Biochemist: The target is an AAA domain-containing protein from Gammaproteobacteria, possibly just one domain of it: MRVWAVANQKGGVGKTTSSIALAGLLAEAGKRVVVVDLDPHGSMTSYFGYDPDSLEHSSYDLFLHKGNVPQDLPGQLLLGTSHERISLLPSSTALATLERQSPGQSGLGLVIAKSLAQLWQDFDYAVIDSPRCSGC

The starting binder is a nanobody, numbered sequentially along its chain: EVQLVESGGGLVQPGGSLRLSCVGSGRTLRRYDMGWYRQAPGQEPEFLARIAVSGRTNYADSVKGRFTISRDLAKSTVYLQMDYLKPEDTAVYYCNAYNRYSGSEAWGQGTQVTVSS

Here is the predicted structure of the unmutated complex.
Amino acid sequence: MRVWAVANQKGGVGKTTSSIALAGLLAEAGKRVVVVDLDPHGSMTSYFGYDPDSLEHSSYDLFLHKGNVPQDLPGQLLLGTSHERISLLPSSTALATLERQSPGQSGLGLVIAKSLAQLWQDFDYAVIDSPRCSGC
Amino acid sequence: EVQLVESGGGLVQPGGSLRLSCVGSGRTLRRYDMGWYRQAPGQEPEFLARIAVSGRTNYADSVKGRFTISRDLAKSTVYLQMDYLKPEDTAVYYCNAYNRYSGSEAWGQGTQVTVSS
Repeated sequence: MRVWAVANQKGGVGKTTSSIALAGLLAEAGKRVVVVDLDPHGSMTSYFGYDPDSLEHSSYDLFLHKGNVPQDLPGQLLLGTSHERISLLPSSTALATLERQSPGQSGLGLVIAKSLAQLWQDFDYAVIDSPRCSGC
Repeated sequence: EVQLVESGGGLVQPGGSLRLSCVGSGRTLRRYDMGWYRQAPGQEPEFLARIAVSGRTNYADSVKGRFTISRDLAKSTVYLQMDYLKPEDTAVYYCNAYNRYSGSEAWGQGTQVTVSS
């Protein structure tokens, strides 16, 4: 599995639109894609028809285990989409509290890497919609 | 609780094709691994095909190349396309839904498929 994170520093088209477009191009090429929404605004999650305010289980759950991702949890959090080859690890607004709940936490990228390692047999690509960096 | 209803069974000649449908209640299939099983009289139930939430498919060796599982999540429907049917394929066919998060499982009531000349 190859992992792509779209970094869009200065607006314009926006990182979520680019992430969705990239996932669509990969899916049209016959690839299985997991899209990972880590933005508390949940724009990618909303694009696929889910409400990030009402989901009981989301990508937020991956961060609740002190850096240890429980076996099968990433697979349990997946949602199907109307795009045959695209699956979603959805956001929730609870992600906004993540740094407050874990002050000084390092290895947030490690949590995502461990999570994607559990999904390697199911997907060819992961496309990550990261939170917008405040002060970047 | 997801509820499943199978349809599309019937009588078909050997070498023919049939498409089964499984409709789930509401938008519930988006978190479920979906599968098809069959049971002939006096036989143990047999796994046929599964489609995970990711869309990854798995098939039993006995049907690989003849049966295709697919889904339309917008319609909450899972399909089993059955080609090159044989008399040995005669059975009741069941749809299954499995929620990996909760461990809960649901079954349809089944649809009869008969392959006979």

What does the site look like?

Structural biologist: Every structure here is modelled, so every effect on binding is a prediction. The site combines the target's helical Gln76, Leu77 and Asp122 with loop residues such as Tyr50, His57, Leu78 to Gly80 and Phe123. The nanobody meets it with Arg30 and Arg31 in CDR1, Val53, Ser54 and Arg56 in CDR2, and Arg100 and Tyr101 in CDR3. Each design is compared with the template, the best sequence so far.

Biochemist: Is this binder improved by Tyr101Gln?

Structural biologist: It appears not; predicted binding is far worse. Tyr101 hydrogen-bonds to target His57 and lies against His57, Gln76 and Leu77. With glutamine, no reliable complex emerges. It can still hydrogen-bond, so the ring's nonpolar surface may be what is missed.

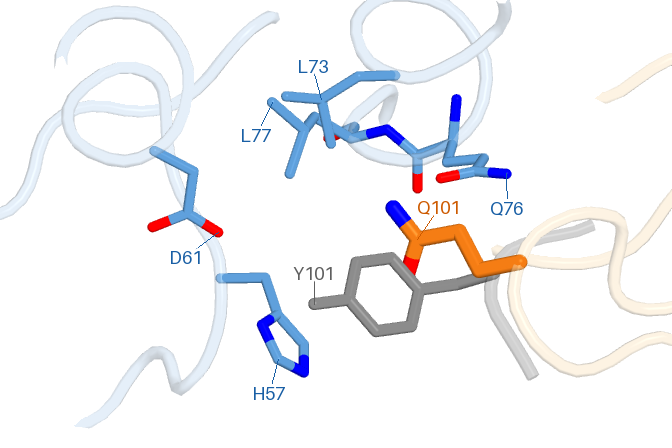
Tyr101Gln near target His57, Gln76 and Leu77, with the old side chain gray, the new one orange and target residues blue. Dashes in these pictures mark polar contacts in a single prediction; some don't hold up in repeat predictions, and the text doesn't count them.

Biochemist: Would Ser54Arg leave it binding any differently from the template?

Structural biologist: Yes, far more weakly, by prediction. Ser54 sits against target Asp122 and Phe123, its backbone hydrogen-bonded to target Arg32. The variant has no dependable pose; perhaps a long, charged side chain fits poorly there despite the nearby aspartate.

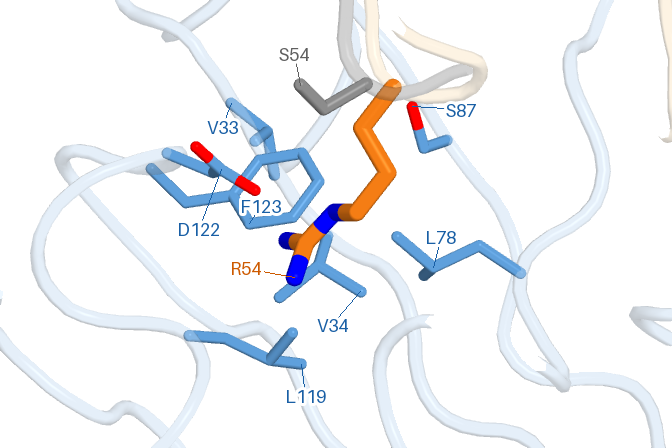
Ser54Arg near target Leu78, Asp122 and Phe123.

Biochemist: Does the variant with Arg27Ala, Arg31Lys, Arg56Thr and Tyr101Lys bind more tightly?

Structural biologist: No; computed binding is much weaker, with no settled pose. In the template, Arg31 hydrogen-bonds to the target backbone at His57 and Leu77, Arg56 forms a salt bridge with target Asp122, and Arg27 grazes target Gly49. All are replaced along with the Tyr101 ring, so no single substitution can be blamed.

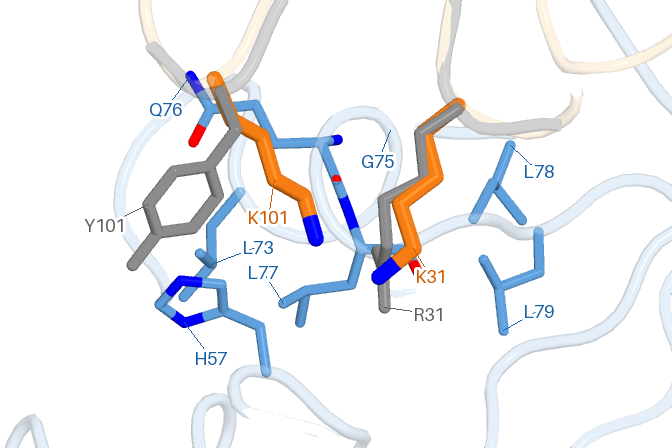
Tyr101Lys and Arg31Lys near target His57, Gln76, Leu77 and Leu79.

Biochemist: Is it improved by Arg31Asn, Gly55Lys, Arg56Ser and Tyr101Leu together?

Structural biologist: It appears not; predicted binding falls sharply, and placement is uncertain. The same hydrogen-bonding arginine, salt bridge and ring are removed, and a lysine arrives where Gly55 brushes target Arg32, which might repel it. Leucine at 101 cannot be judged separately.

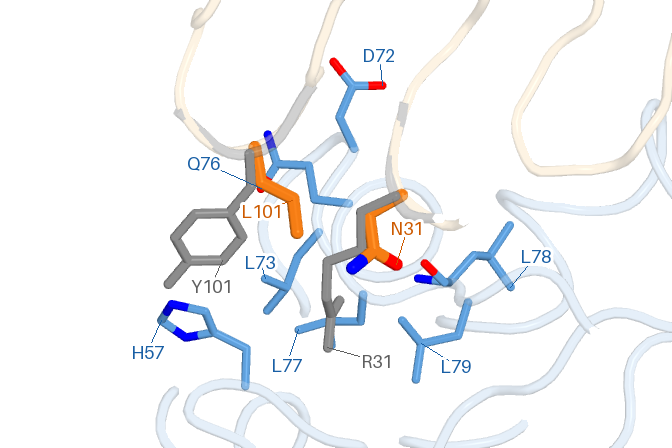
Arg31Asn and Tyr101Leu near target His57, Gln76, Leu77 and Leu79.

Biochemist: Would Ser54Thr make any difference?

Structural biologist: Yes, it is expected to bind far more weakly, with no convincing pose. Threonine keeps the hydroxyl but branches next to the backbone, which may be awkward beside target Asp122 and Phe123.

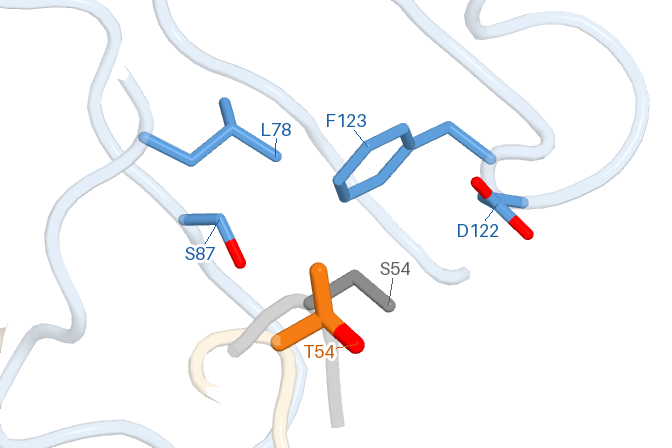
Ser54Thr near target Leu78, Asp122 and Phe123.

Biochemist: Does the Tyr101Arg variant bind more tightly?

Structural biologist: No; modelled binding is much weaker, and the complex is uncertain. As with glutamine, a polar tip seems a poor replacement for the ring against target His57, Gln76 and Leu77.

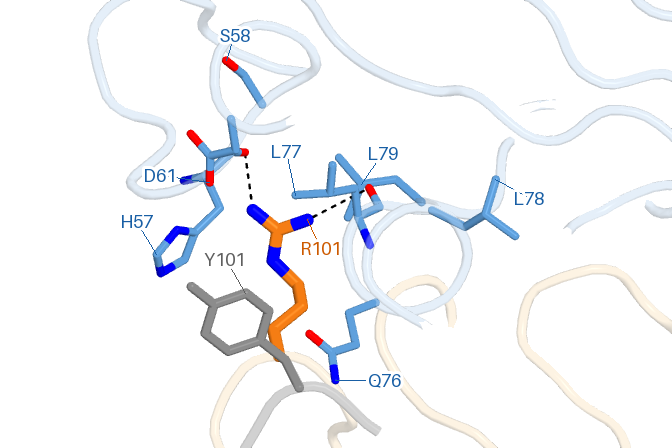
Tyr101Arg near target His57, Asp61, Gln76 and Leu77.

Biochemist: Is the binder improved by Ala52Arg, Ser54Tyr, Asn99Arg and Ser102Glu?

Structural biologist: It appears so; predicted binding is stronger, and this becomes the template. Tyr54 spreads across target Gly75, Leu78, Leu119, Asp122 and Phe123, a largely hydrophobic patch that serine only partly reaches. The other positions previously had no steady contact. Now Arg52 forms a salt bridge with target Asp72, Arg99 hydrogen-bonds to the target's Leu78 backbone, and Glu102 touches target His57, though close to the like charge of target Glu56. Binder Arg31, meanwhile, loosens its hold. The credit belongs to the set.

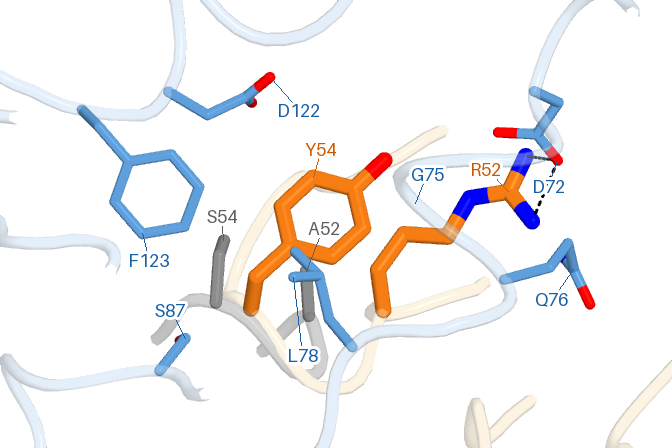
Ser54Tyr and Ala52Arg near target Asp72, Leu78, Asp122 and Phe123.

Biochemist: Would Arg31Glu leave it binding any differently?

Structural biologist: Yes, more weakly in the prediction. Arg31 only skims target Leu79 here, and glutamate only skims target Tyr50 and Gly80. But the pose moves: binder Arg30 trades its backbone hydrogen bond with target Gly80 for bonds to Thr81 and Ser82. The charge reversal may unsettle CDR1.

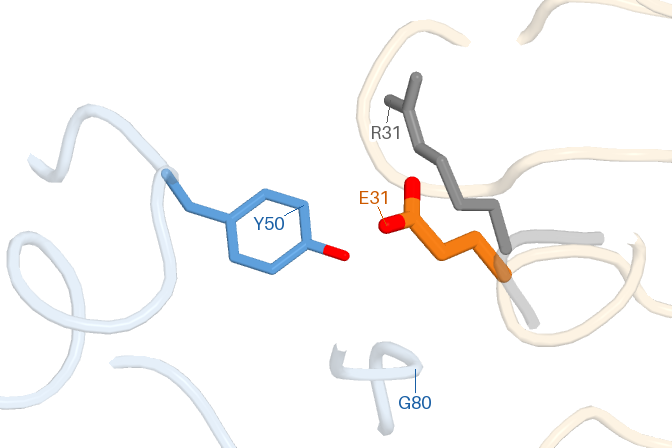
Arg31Glu near target Tyr50 and Gly80.

Biochemist: Does the Tyr54Ile variant bind more tightly?

Structural biologist: No; predicted binding is far weaker, without a trustworthy pose. Hydrophobicity alone seems insufficient. Isoleucine branches as threonine does, and probably cannot match the ring's reach from target Leu78 to Phe123.

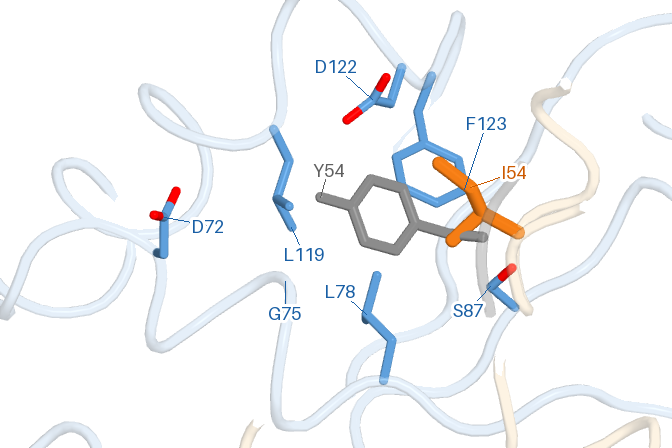
Tyr54Ile near target Leu78, Leu119, Asp122 and Phe123.

Biochemist: Is the binder improved by Val53Ser?

Structural biologist: It appears not; computed binding worsens greatly, and no clear pose remains. Val53 rests on target Leu79, a hydrophobic contact that a small polar side chain presumably cannot sustain.

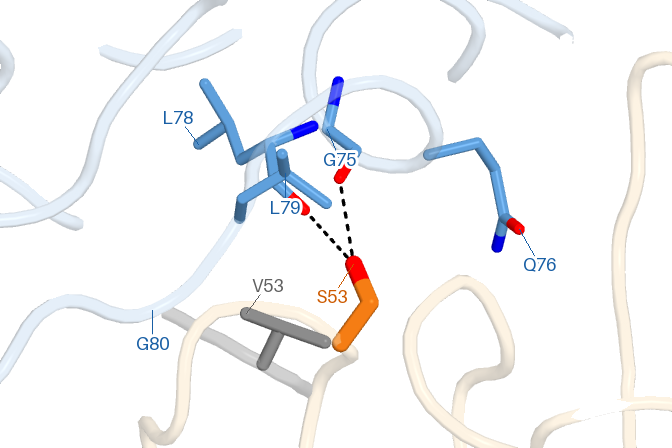
Val53Ser near target Leu78, Leu79 and Gly80.

Biochemist: Would Asp33Lys, in CDR1, change anything?

Structural biologist: Yes, binding is predicted to be far weaker, with no reliable placement. Asp33 has no steady contact with the target, so the contacts do not explain this.

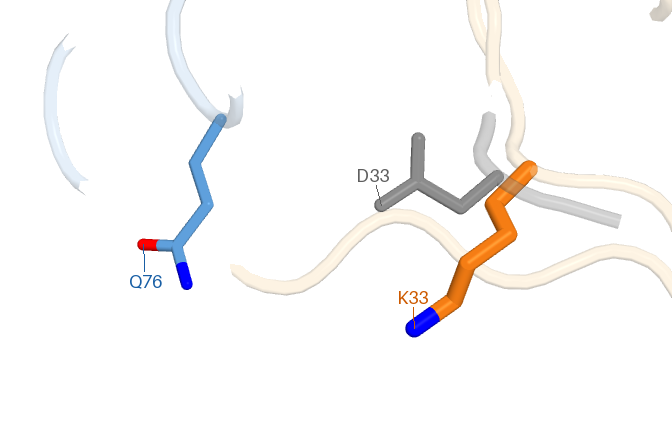
Asp33Lys near target Gln76.

Biochemist: Does the variant with Tyr54Met, Arg56Ala, Arg99Thr and Tyr101Asn bind more tightly?

Structural biologist: No; expected binding is much weaker, and the pose is unresolved. This design removes the Tyr54 ring, the salt bridge to target Asp122, the hydrogen bond to target Leu78, and the Tyr101 ring, which in this template also hydrogen-bonds to target Asp61. Their separate costs are unknown.

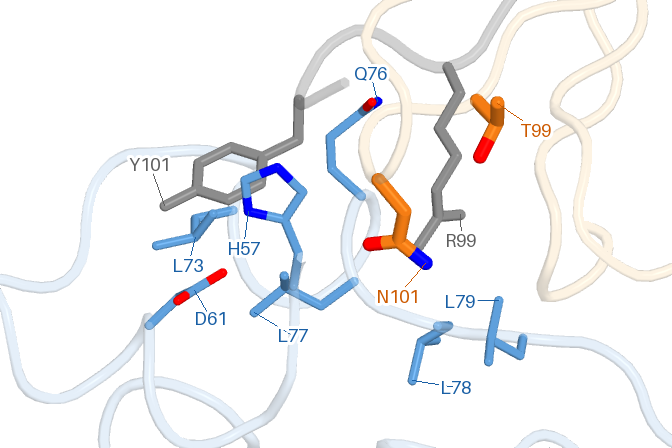
Tyr101Asn and Arg99Thr near target His57, Asp61, Gln76 and Leu78.

Biochemist: Is the binder improved by Asp33Leu?

Structural biologist: It appears not; predicted binding again drops steeply, leaving no credible pose. Since both a charged and a nonpolar replacement fare badly, Asp33 may support the nanobody's own loops, though that is conjecture.

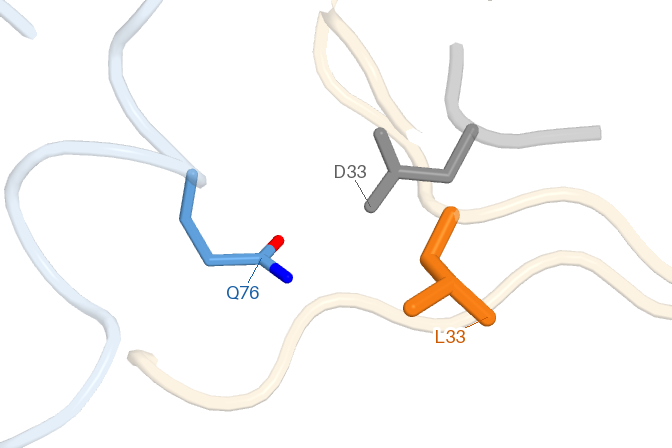
Asp33Leu near target Gln76.

Biochemist: Would Arg30His leave it binding any differently?

Structural biologist: No, essentially no differently in the model, so the template stays. Histidine keeps the backbone hydrogen bond with target Gly80 and the contact with Gly80 and Thr81, adding a bond to the Thr81 backbone. Binder Arg27 gains bonds to target Phe48 and Tyr50, while Arg99 loses its bond to target Leu78. Arginine's charge seems dispensable at position 30.

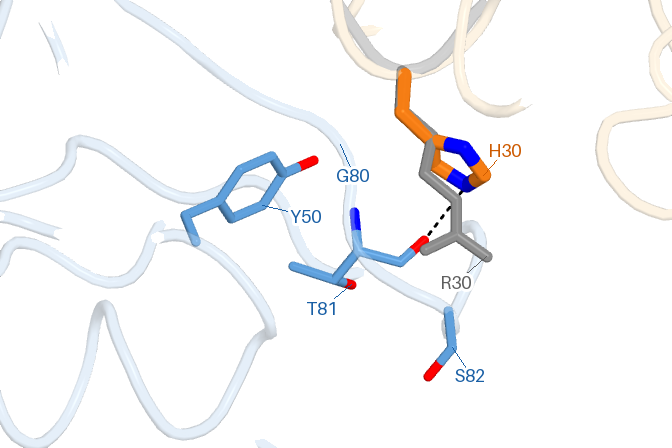
Arg30His near target Tyr50, Gly80 and Thr81.

Biochemist: Does the Arg30Leu variant bind more tightly?

Structural biologist: Yes, it is predicted to bind far more tightly, and it becomes the template. Leucine keeps arginine's contacts with target Gly80 and Thr81, including the backbone hydrogen bond. Binder Arg27 settles against target Tyr50, and Arg99 again lets go of target Leu78. These changes hardly explain so large a gain; possibly a nonpolar side chain is easier to bury against this loop.

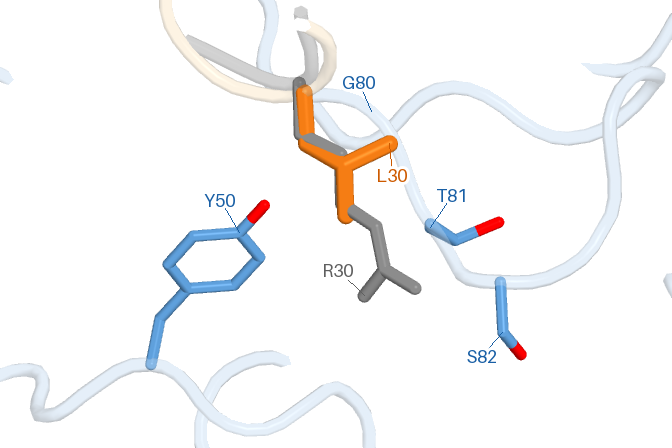
Arg30Leu near target Tyr50, Gly80 and Thr81.

Biochemist: Is the binder improved by Leu30Val?

Structural biologist: It appears not; predicted binding worsens. Valine retains the bond and contact with target Gly80 but no longer reaches Thr81, suggesting that length matters as well as hydrophobicity.

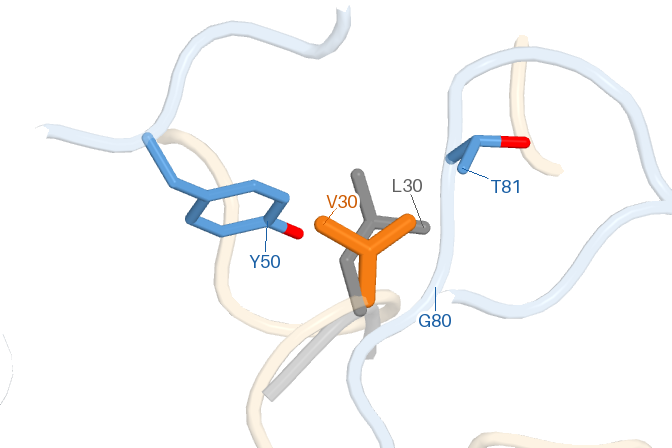
Leu30Val near target Tyr50, Gly80 and Thr81.

Biochemist: Would Tyr101Ile leave it binding any differently?

Structural biologist: Yes, more strongly by prediction, and it is carried forward. Isoleucine gives up tyrosine's contacts with target Asp61 and Leu73 but still nestles against His57, Gln76 and Leu77. Its backbone keeps a hydrogen bond to target Gln76 and adds one to His57. Binder Arg31 regains target Leu79, while Glu102 leaves target His57. Given the glutamine and arginine results, position 101 seems to need nonpolar bulk, not necessarily a ring.

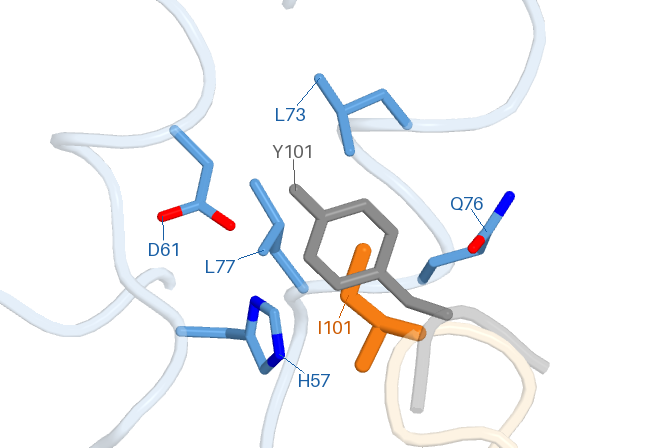
Tyr101Ile near target His57, Asp61, Gln76 and Leu77.

Biochemist: Does the Ile101Asp variant bind more tightly?

Structural biologist: No; computed binding is far weaker. The pose shifts, and aspartate abandons target His57, Gln76 and Leu77 for Tyr50 and Leu79. Binder Arg27 also loses its hydrogen bonds to target Phe48, Gly49 and Tyr50. Burying a carboxylate in isoleucine's place is probably too costly.

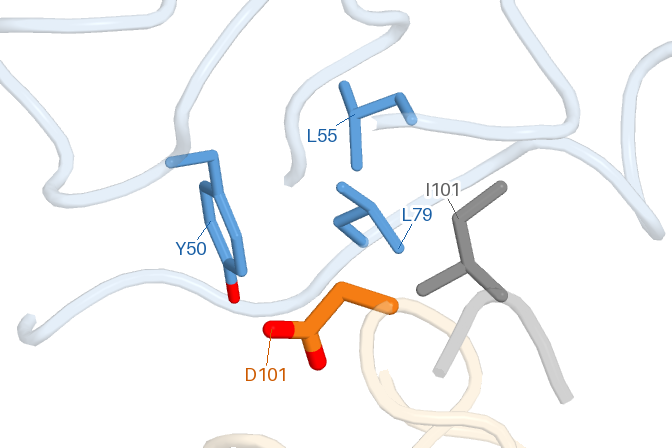
Ile101Asp near target Tyr50, Leu55 and Leu79.

Biochemist: Which design is best overall?

Structural biologist: The one carrying Arg30Leu, Ala52Arg, Ser54Tyr, Asn99Arg, Tyr101Ile and Ser102Glu. Its modelled interface is confident, and it is predicted to bind far better than the starting nanobody: EVQLVESGGGLVQPGGSLRLSCVGSGRTLLRYDMGWYRQAPGQEPEFLARIRVYGRTNYADSVKGRFTISRDLAKSTVYLQMDYLKPEDTAVYYCNAYRRIEGSEAWGQGTQVTVSS

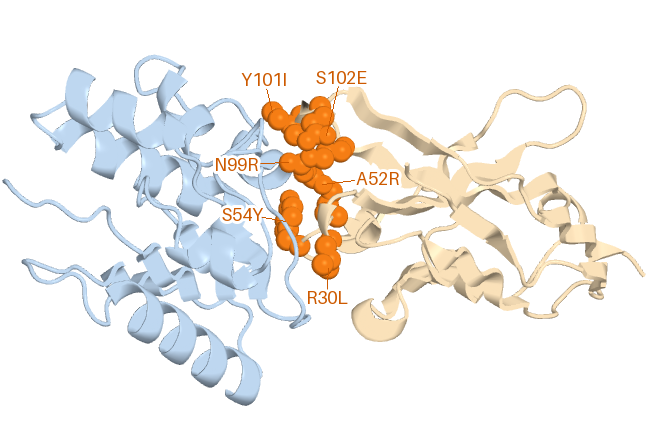
The whole final complex, with the target pale blue, the binder pale orange and side chains that differ from the start as orange spheres.

Biochemist: So what does this target want from a binder?

Structural biologist: The predictions favor well-fitted hydrophobic side chains: leucine at 30 against target Gly80 and Thr81, valine at 53 on target Leu79, tyrosine at 54 across target Leu78, Leu119 and Phe123, and isoleucine at 101 against target His57, Gln76 and Leu77. Positions 30 and 101 also anchor through backbone hydrogen bonds. Around them, binder Arg52 and Arg56 pair with target Asp72 and Asp122, and Arg27 bonds to the target's Phe48 to Tyr50 stretch, although none of these arginines is tested alone.

The predictions argue against glutamine or charged residues at 101, arginine or beta-branched residues at 54, serine at 53, glutamate at 31 and shortening leucine to valine at 30. They also favor keeping binder Asp33, even though it makes no steady contact with the target.